Mutating an antibody Fv against a Shewanella DUF1488 protein

The target is a DUF1488 domain-containing protein from Shewanella, possibly a single domain of it: MNQNLIFGDDVTALESAVRFSAQQQGQVIQCLISFSSLTKLSSLLVTVNNAVTVFEQIRFDIEELAEKAIKDELFEDDGSILL

The starting Fv, numbered sequentially along each chain: VH: DVQLQESGPSLVKPSQTLSLTCSVTGDSITSTSWSWIRKFPGNRLEYMGYVLTEEDIYYNPSLKSRISITRDTSKNQYYLDLNSVTTEDTATYYCANGLLQYWGQGTLVTVSA VL: DIVLTQSPATLSVTPGNSVSLSCRASQSVLRFLHWYQQKSHESPRLLIKYASQRASGIPSRFRGRGRGTRFRLSINSVETEDFGMYFCQQHFFDSRTFGGGTKLEIK

Modelled complex:
Amino acid sequence: MNQNLIFGDDVTALESAVRFSAQQQGQVIQCLISFSSLTKLSSLLVTVNNAVTVFEQIRFDIEELAEKAIKDELFEDDGSILL
Amino acid sequence: DVQLQESGPSLVKPSQTLSLTCSVTGDSITSTSWSWIRKFPGNRLEYMGYVLTEEDIYYNPSLKSRISITRDTSKNQYYLDLNSVTTEDTATYYCANGLLQYWGQGTLVTVSA
Amino acid sequence: DIVLTQSPATLSVTPGNSVSLSCRASQSVLRFLHWYQQKSHESPRLLIKYASQRASGIPSRFRGRGRGTRFRLSINSVETEDFGMYFCQQHFFDSRTFGGGTKLEIK
């Protein structure tokens, strides 16, 4: 069951979240982390203007959160991971 | 450089409200979250809460029924109100920024009859 | 509610020797754990952020390591100015808690 989970470079700031992607066995999994979650983890007010910068500062930890959620099968109805 | 300074009474009677002000210079209080922390006799620290915006405020659950943290962006100040104090609330109170990198000097508040 | 347990409670050391302080979390906080020093009559000072990153101006003799639930702060060649209290603090989402502290004192 352990598969290589690969995170892509496609990091995009949306209106209230940062979207990024993971790939497992060729299947793309969309992941989002809300600006609220980023703010809580960084203690910086996160807006669309700084969201990608804040995401990159803690990217490894965010990917670890996404990996755990995927392993625990905590998918939203549309197959995405919401952090 | 960011500087924080606590102000308020040093003596409060039991059952009253402890009210403190943190004045911030060198940064806008709209840029990060702003925290209150206290140190009890015996060197124990307790994180009390933060204000980020009027809609994004955190309170330590042990204090949630008694604590209020607010801000005034025009004065670049934020405030602590702690209701219904007892002698167990005697502590040195600190204000601090987001990752607690910058701290005020601390103010000792004694709760005594 | 994430509990941080620091050990030992008191650590006596002769200047020049090295020490290691422990902080254990009741659940994983990833790298969202920070270390503070508080000397007598001073405000706390941030030493290490995100488990291992020294804050600006912190001497290289201070090193943090760990992630998840187990963290350590090392001080190589303790100097007389290093005596005081050391606290770990976690910053995992909403939760904000301090450990009980370790007192570093002269032997």
């Amino acid at each position: 069951m352990n598969q290589n989970l690969i995170f892509g470079d496609d990091v995009t700031a949306l209106e209230s979240a940062v979207r990024f992607s993971a790939q497992q066995q060729g299947q793309v999994i969309q992941c989002l982390i809300s600006f609220s979650s980023l703010t809580k983890l960084s203690s910086l007010l996160v807006t669309v203007n700084n969201a990608v910068t804040v995401f990159e500062q803690i990217r490894f930890d965010i990917e670890e959160l996404a990996e755990k959620a995927i392993k625990d099968e905590l998918f939203e109805d549309d197959g995405s991971i919401l952090l | 450089d960011v500087q924080l300074q606590e102000s308020g009474p040093s003596l409060v009677k039991p059952s009253q409200t402890l009210s403190l002000t943190c004045s911030v210079t060198g940064d806008s209080i709209t840029s990060t979250s702003w925290s209150w922390i206290r140190k009890f006799p015996g060197n124990r620290l307790e994180y009390m809460g933060y204000v980020l915006t009027e809609e994004d405020i955190y309170y330590n659950p042990s204090l949630k029924s008694r604590i209020s943290i607010t801000r005034d962006t025009s004065k670049n100040q934020y405030y602590l109100d702690l209701n219904s104090v007892t002698t167990e609330d005697t502590a040195t109170y600190y204000c601090a920024n987001g990752l607690l990198q910058y701290w005020g000097q601390g103010t000792l508040v004694t709760v005594s009859a | 509610d994430i509990v941080l347990t620091q050990s030992p409670a008191t650590l006596s050391v002769t200047p020049g020797n090295s020490v290691s302080l422990s902080c254990r979390a009741s659940q994983s906080v990833l790298r969202f754990l920070h270390w503070y020093q508080q000397k007598s009559h001073e405000s706390p000072r941030l030493l290490i952020k995100y488990a291992s990153q020294r804050a600006s101006g912190i001497p290289s003799r201070f090193r943090g390591r760990g992630r998840g639930t187990r963290f350590r702060l090392s001080i190589n060649s303790v100097e007389t100015e290093d005596f005081g209290m050391y606290f770990c603090q976690q910053h995992f989402f909403d939760s904000r808690t301090f450990g009980g502290g370790t007192k570093l004192e002269i032997k």

All structures and binding outcomes here are computed predictions, not assay measurements.

The first variant combines VH Ser31Lys, Ser33Leu and Leu99Ile, and computed binding goes up. In CDR-H1, Lys31 gains a backbone hydrogen bond to target Leu45, while Leu33 packs against target Ser43 in place of a backbone bond. VH Ile99 stays peripheral, and Gly98 loses its bond to target Ser43. A better fit along this target loop may explain the gain. This variant becomes the template.

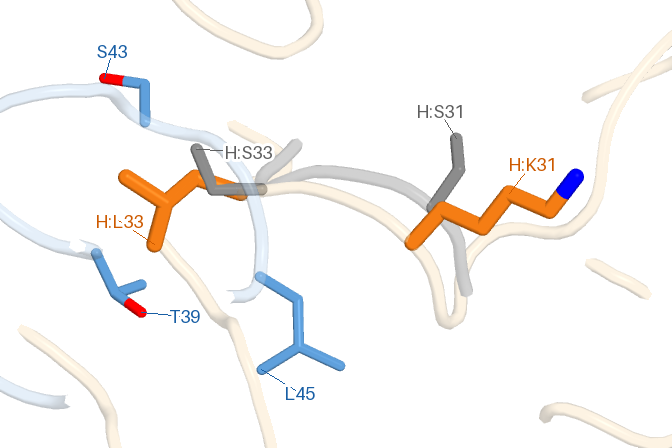
VH Ser31Lys and Ser33Leu, with old side chains gray, new ones orange, and target Thr39, Ser43 and Leu45 blue. Each close-up shows one of several predicted models, with close polar atoms joined by dashes; only those that persist from model to model count as bonds in the text.

With VL His91Gly, Phe93Asp and Arg96Asp, computed binding drops sharply, and no reliable pose emerges. In the template's CDR-L3, His91 and Arg96 hydrogen-bond to the target backbone at Leu41 and Lys40, and Phe93 covers target Ser37, Leu41 and Leu65. Aspartate is probably a poor neighbor for those leucines.

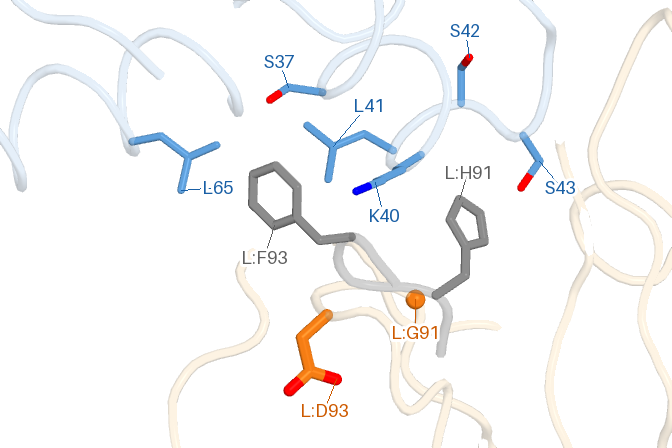
VL Phe93Asp and His91Gly near target Lys40, Leu41 and Leu65.

VH Tyr50Arg and Leu52His with VL Asp94Leu are expected to hurt greatly. VH Tyr50 only grazes the target, but Leu52 in CDR-H2 rests on target Thr39 and Leu45, and VL Asp94 forms a salt bridge with target Lys40. Leucine cannot supply that charge, which may be why placement becomes uncertain.

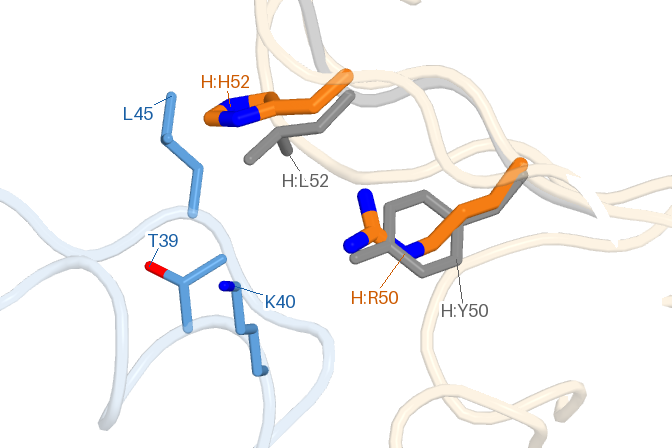
VH Leu52His and Tyr50Arg, overlaid on the template's pose, near target Thr39, Lys40 and Leu45.

Combining VH Gly98Asn with VL Phe92Tyr, Phe93Gln and Arg96Asp is expected to reduce affinity severely. Both VL phenylalanines lie against target Leu65, so this nonpolar contact turns more polar just as Arg96 gives up its hydrogen-bond donors. The model finds no dependable pose.

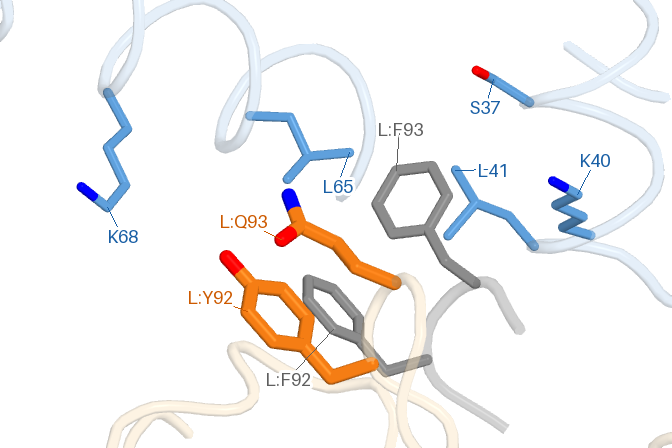
VL Phe93Gln and Phe92Tyr near target Ser37, Leu41 and Leu65.

Next come VL Leu30Lys, Arg31Asn, Phe32Leu and Tyr50Phe, and computed binding falls steeply. The template's CDR-L1 lies along a target helix: Leu30 meets Asp61, Glu64 and Leu65, Arg31 pairs with Asp61, and Phe32 covers Leu41, Ile58 and Asp61. VL Tyr50 hydrogen-bonds to the backbone of target Ser42, which phenylalanine's side chain cannot do. With so much altered, the pose is unresolved.

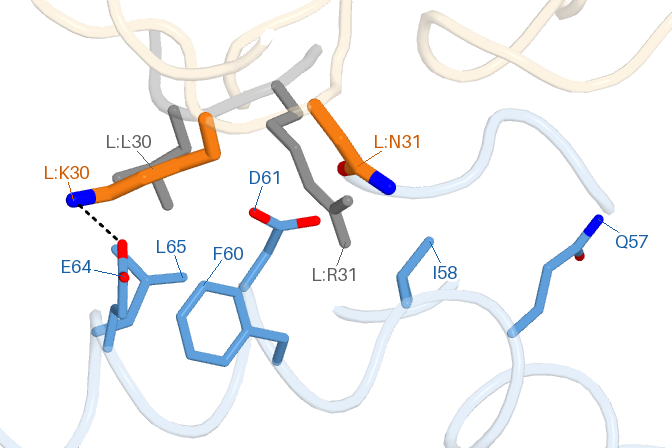
VL Leu30Lys and Arg31Asn near target Asp61, Glu64 and Leu65.

VH Gly98Ser and Ile99Tyr with VL Leu30Ala and His91Arg are expected to hurt. In CDR-H3, Ser98 gains a backbone partner in target Ser43, and Tyr99 reaches target Leu44. In VL, however, Ala30 hardly reaches the helix, Arg91 lacks histidine's bond, and Phe32 leaves target Ile58. These losses apparently outweigh the gains.

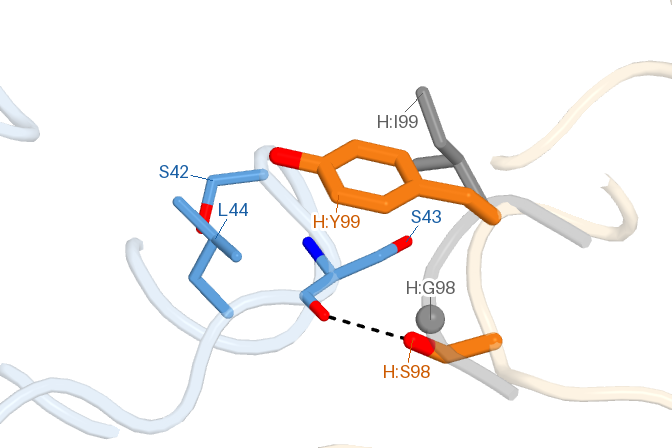
VH Ile99Tyr and Gly98Ser near target Ser42, Ser43 and Leu44.

For VH Leu52Gln with VL Leu30Asn and Arg31Tyr, computed binding goes far down, leaving no trustworthy pose. Polar amides replace leucines that packed near target Leu45 and Leu65, and tyrosine cannot balance the charge of target Asp61. Any of these could contribute.

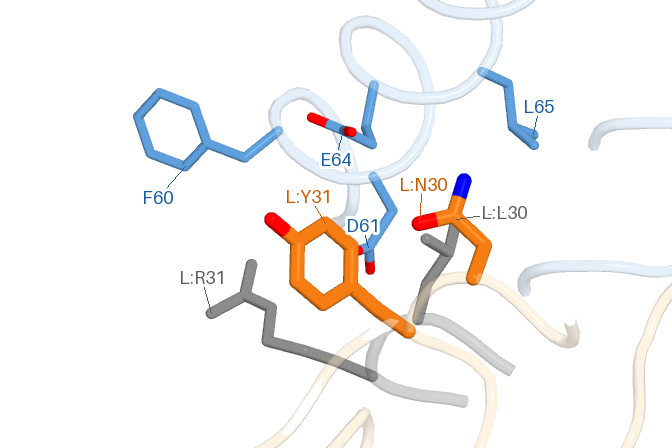
VL Leu30Asn and Arg31Tyr near target Asp61, Glu64 and Leu65.

VH Gly98Asn with VL Phe92Asn and Phe93Val is expected to reduce affinity. VL Val93 still meets target Ser37 and Leu41, but neither new VL residue packs against target Leu65, and CDR-H1 loses some packing. VH Asn98 settles against target Ser43 and VH Asp56 pairs with target Lys40, seemingly too little to compensate.

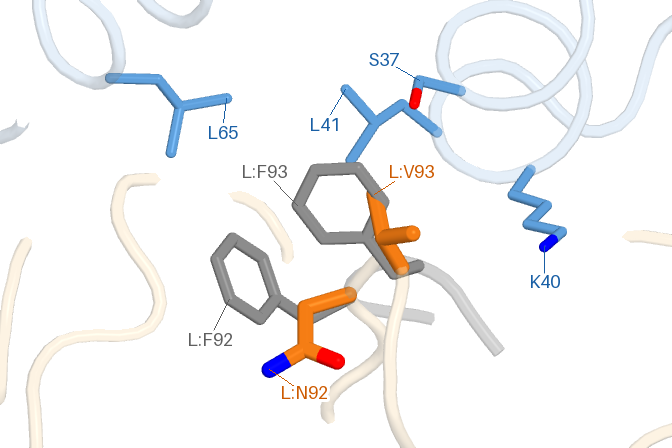
VL Phe93Val and Phe92Asn near target Leu41 and Leu65.

Under VH Thr32Ser and Gly98Lys with VL Phe93Leu, computed binding plunges and the pose becomes unreliable. VH Thr32 had packed on target Leu44, and VL Phe93 on the target's helical leucines. Both shrink, while a long, charged side chain replaces glycine beside target Ser43.

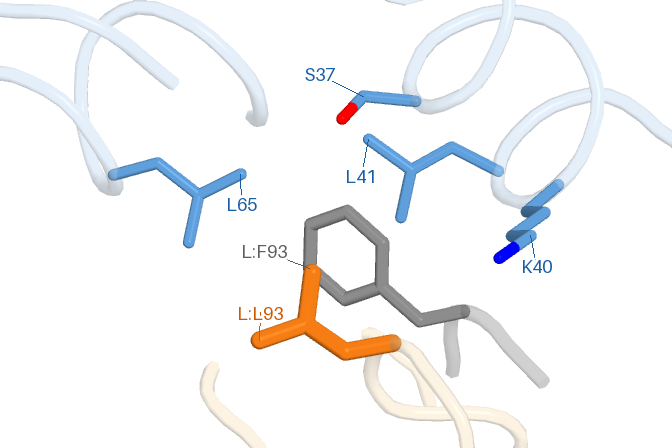
VL Phe93Leu near target Ser37, Leu41 and Leu65.

VH Gly98Asp with VL Phe32Tyr and Phe93Leu leaves computed binding about level. VH Asp98 and VL Tyr32 hydrogen-bond to target Ser43 and Asp61 respectively, and VH Asp56 pairs with target Lys40, perhaps offsetting lost packing on target Leu44, Ile58 and Leu65. VL Leu93 is thus tolerable in some company and may not explain the previous result alone. The template stays.

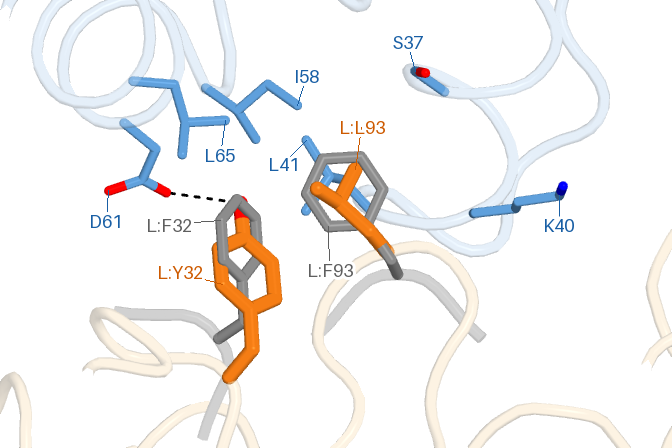
VL Phe32Tyr and Phe93Leu near target Leu41, Ile58, Asp61 and Leu65.

VH Lys31Phe with VL Phe32Gln, Phe93Ile and Asp94Lys is expected to hurt badly. VH Lys31 bonds through its backbone, so the VL mutations are likelier causes: they strip aromatic rings from target Leu41 and put a like charge where target Lys40 had a partner. No convincing pose remains.

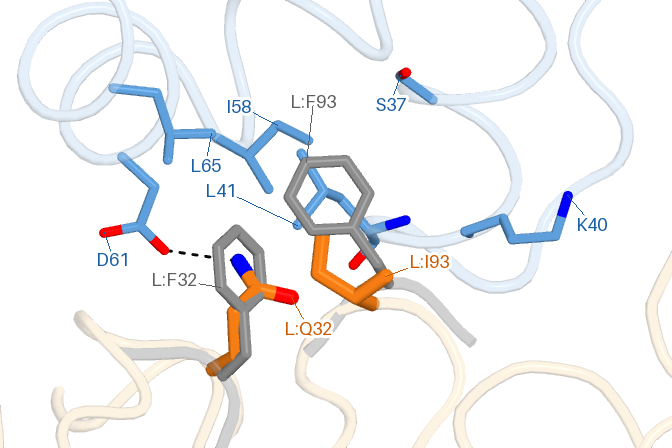
VL Phe32Gln and Phe93Ile near target Leu41, Ile58 and Leu65.

With VL Arg31Met, Tyr50Asn, Phe93Glu and Asp94Lys, computed binding goes down heavily. The salt bridges to target Asp61 and Lys40 become impossible, the tyrosine that reached target Ser42 is gone, and a carboxylate replaces a ring among leucines. The model cannot place this variant with confidence.

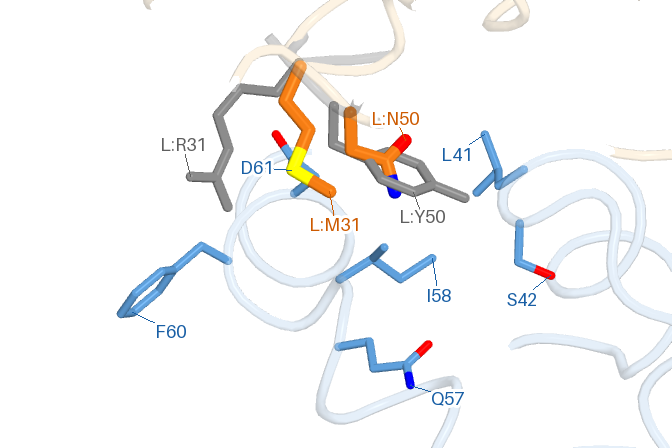
VL Arg31Met and Tyr50Asn near target Ser42, Ile58 and Asp61.

VH Leu52Glu with VL Phe92Gly and Asp94Leu is expected to reduce affinity greatly, and the pose is unsettled. Glutamate probably suits target Leu45 poorly, glycine offers target Leu65 no side chain, and target Lys40 again loses its acidic partner.

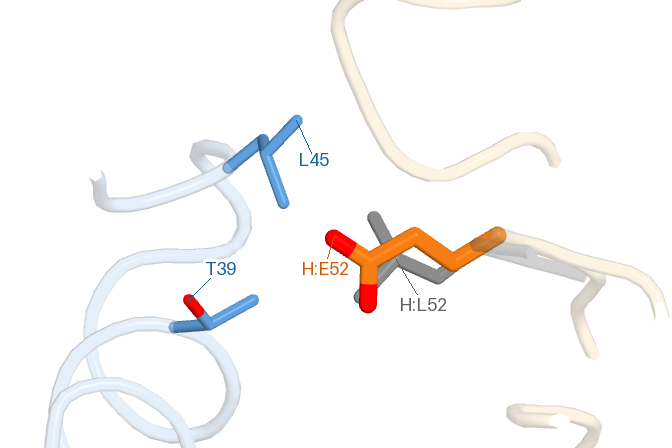
VH Leu52Glu, overlaid on the template's pose, near target Thr39 and Leu45.

VH Trp34Ser and Asp56Ile with VL Leu33Phe and His91Ser are expected to enhance affinity greatly. VH Ile56 packs on target Thr39, taking over from Leu52, where aspartate had no steady contact. VH Leu33 gains a backbone bond to target Ser43, although VH Thr32 leaves target Leu44 and VL Ser91 lacks histidine's bond. VH position 34 and VL position 33 make no lasting target contact and could act through loop shape. The contacts only partly explain so large a gain, and no single mutation can be credited. This variant is the new template.

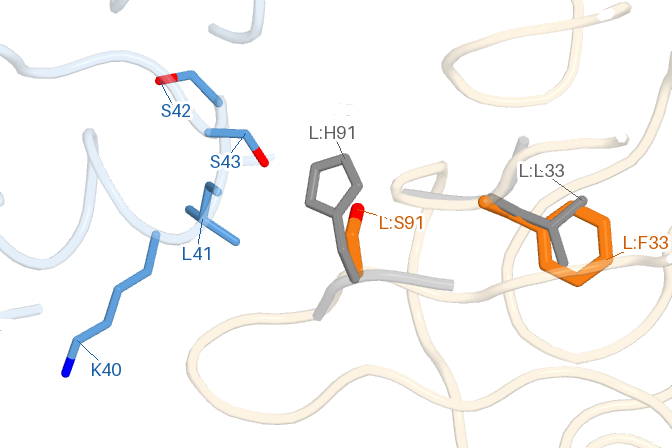
VL His91Ser and Leu33Phe, with target Lys40, Leu41 and Ser43.

On this template, VL Arg31Leu, Phe32Trp, Phe93Met and Asp94Arg send computed binding sharply down, with no credible pose. The charge pairs with target Asp61 and Lys40 are both removed, and the side chains covering target Leu41 change shape.

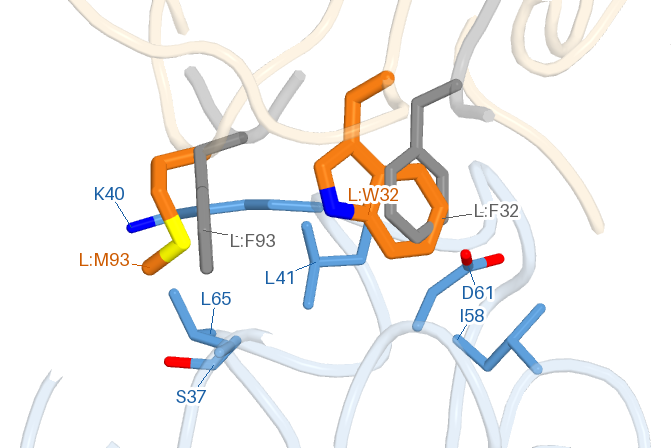
VL Phe32Trp and Phe93Met near target Leu41, Ile58 and Leu65.

VH Tyr50His, Leu52Ile and Gly98Pro are expected to hurt considerably. VH Ile52 packs on target Thr39 instead of Leu45, Ile56 loses its hold there, and His50 and Pro98 make no steady contact. VL Tyr50 shifts its bond from target Ser42 to Leu41. New CDR-H3 contacts with target Ser43 and Leu44 apparently cannot make up for this rearrangement.

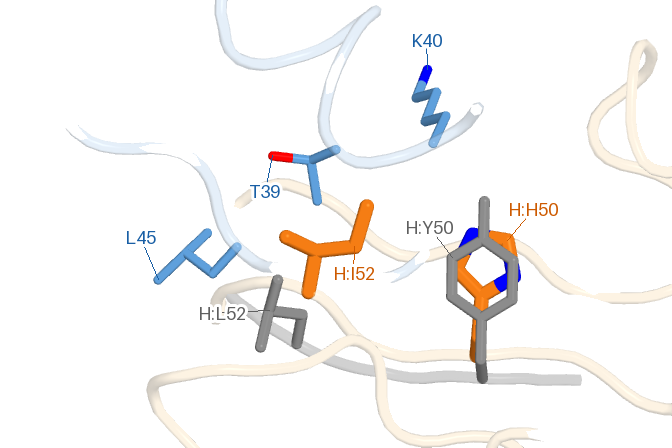
VH Leu52Ile and Tyr50His near target Thr39, Lys40 and Leu45.

With VH Leu52Asn and Ile99Tyr plus VL Leu30Gly, computed binding drops steeply and the pose is uncertain. VH Ile99 was marginal, so the likelier cost is losing the leucines that covered target Leu45 and the helix around target Leu65.

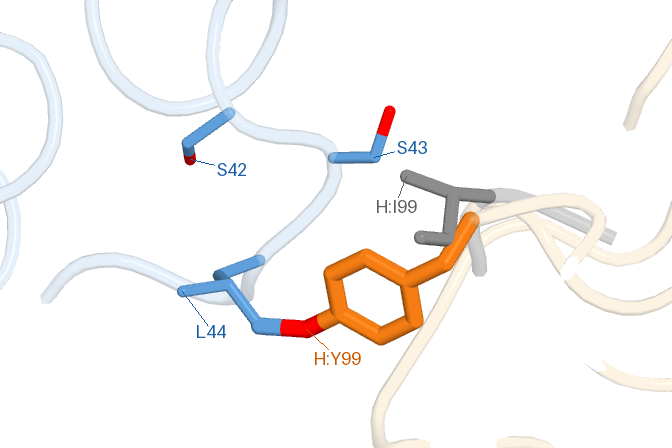
VH Ile99Tyr near target Ser42, Ser43 and Leu44.

VH Leu33Phe, Tyr50Trp and Ile56Thr with VL Ser91Glu are expected to reduce affinity substantially. VH Phe33 spreads onto target Thr39 and Lys40, and VL Glu91 hydrogen-bonds to target Ser43. Yet VH Trp50 and Thr56 make no steady contact, while VL Leu30, Phe32 and Tyr50 leave target Asp61, Ile58 and Ser42 respectively. The new contacts may come at the price of a poorer overall fit.

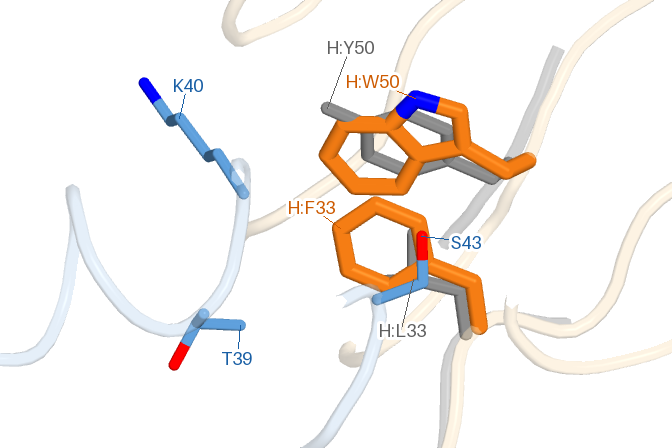
VH Leu33Phe and Tyr50Trp near target Thr39, Lys40 and Ser43.

The best design carries VH Ser31Lys, Ser33Leu, Trp34Ser, Asp56Ile and Leu99Ile with VL Leu33Phe and His91Ser. Its interface is confidently modelled, and its predicted binding is far above that of the starting Fv: VH: DVQLQESGPSLVKPSQTLSLTCSVTGDSITKTLSSWIRKFPGNRLEYMGYVLTEEIIYYNPSLKSRISITRDTSKNQYYLDLNSVTTEDTATYYCANGILQYWGQGTLVTVSA VL: DIVLTQSPATLSVTPGNSVSLSCRASQSVLRFFHWYQQKSHESPRLLIKYASQRASGIPSRFRGRGRGTRFRLSINSVETEDFGMYFCQQSFFDSRTFGGGTKLEIK

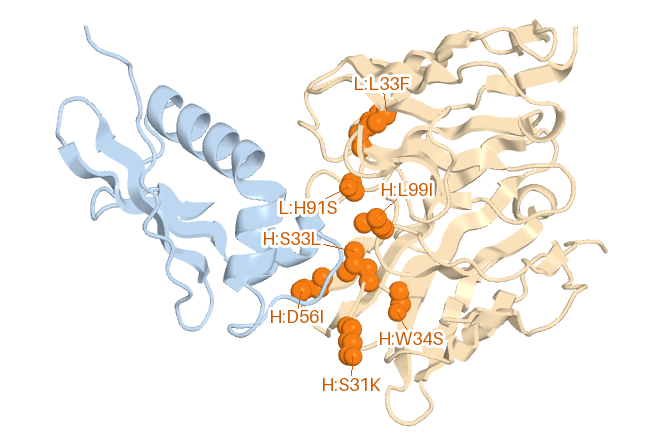
The final complex, with the target pale blue, the binder pale orange and the mutated side chains as orange spheres.

Because mutations came in groups, preferences at single positions remain inferences. The predictions favor nonpolar cover for the target's helical patch of Leu41, Ile58 and Leu65, supplied by VL Leu30, Phe32, Phe92 and Phe93. Around it they favor complementary charges: VL Arg31 for target Asp61, VL Asp94 for target Lys40, and VL framework Arg67 for target Glu64. VL Tyr50 and Arg96 provide hydrogen bonds to the target backbone at Ser42 and Lys40, and a small serine is accommodated at VL position 91.

In VH, the predictions favor backbone bonds from Lys31 and Leu33 to target Leu45 and Ser43, with aliphatic Leu52 and Ile56 against target Leu45 and Thr39. They disfavor variants that replace VH Leu52 or VL Leu30, remove VL Arg31, Asp94 or Arg96, put polar side chains at VL position 93, or trade established packing for added hydrogen bonds, which at best breaks even.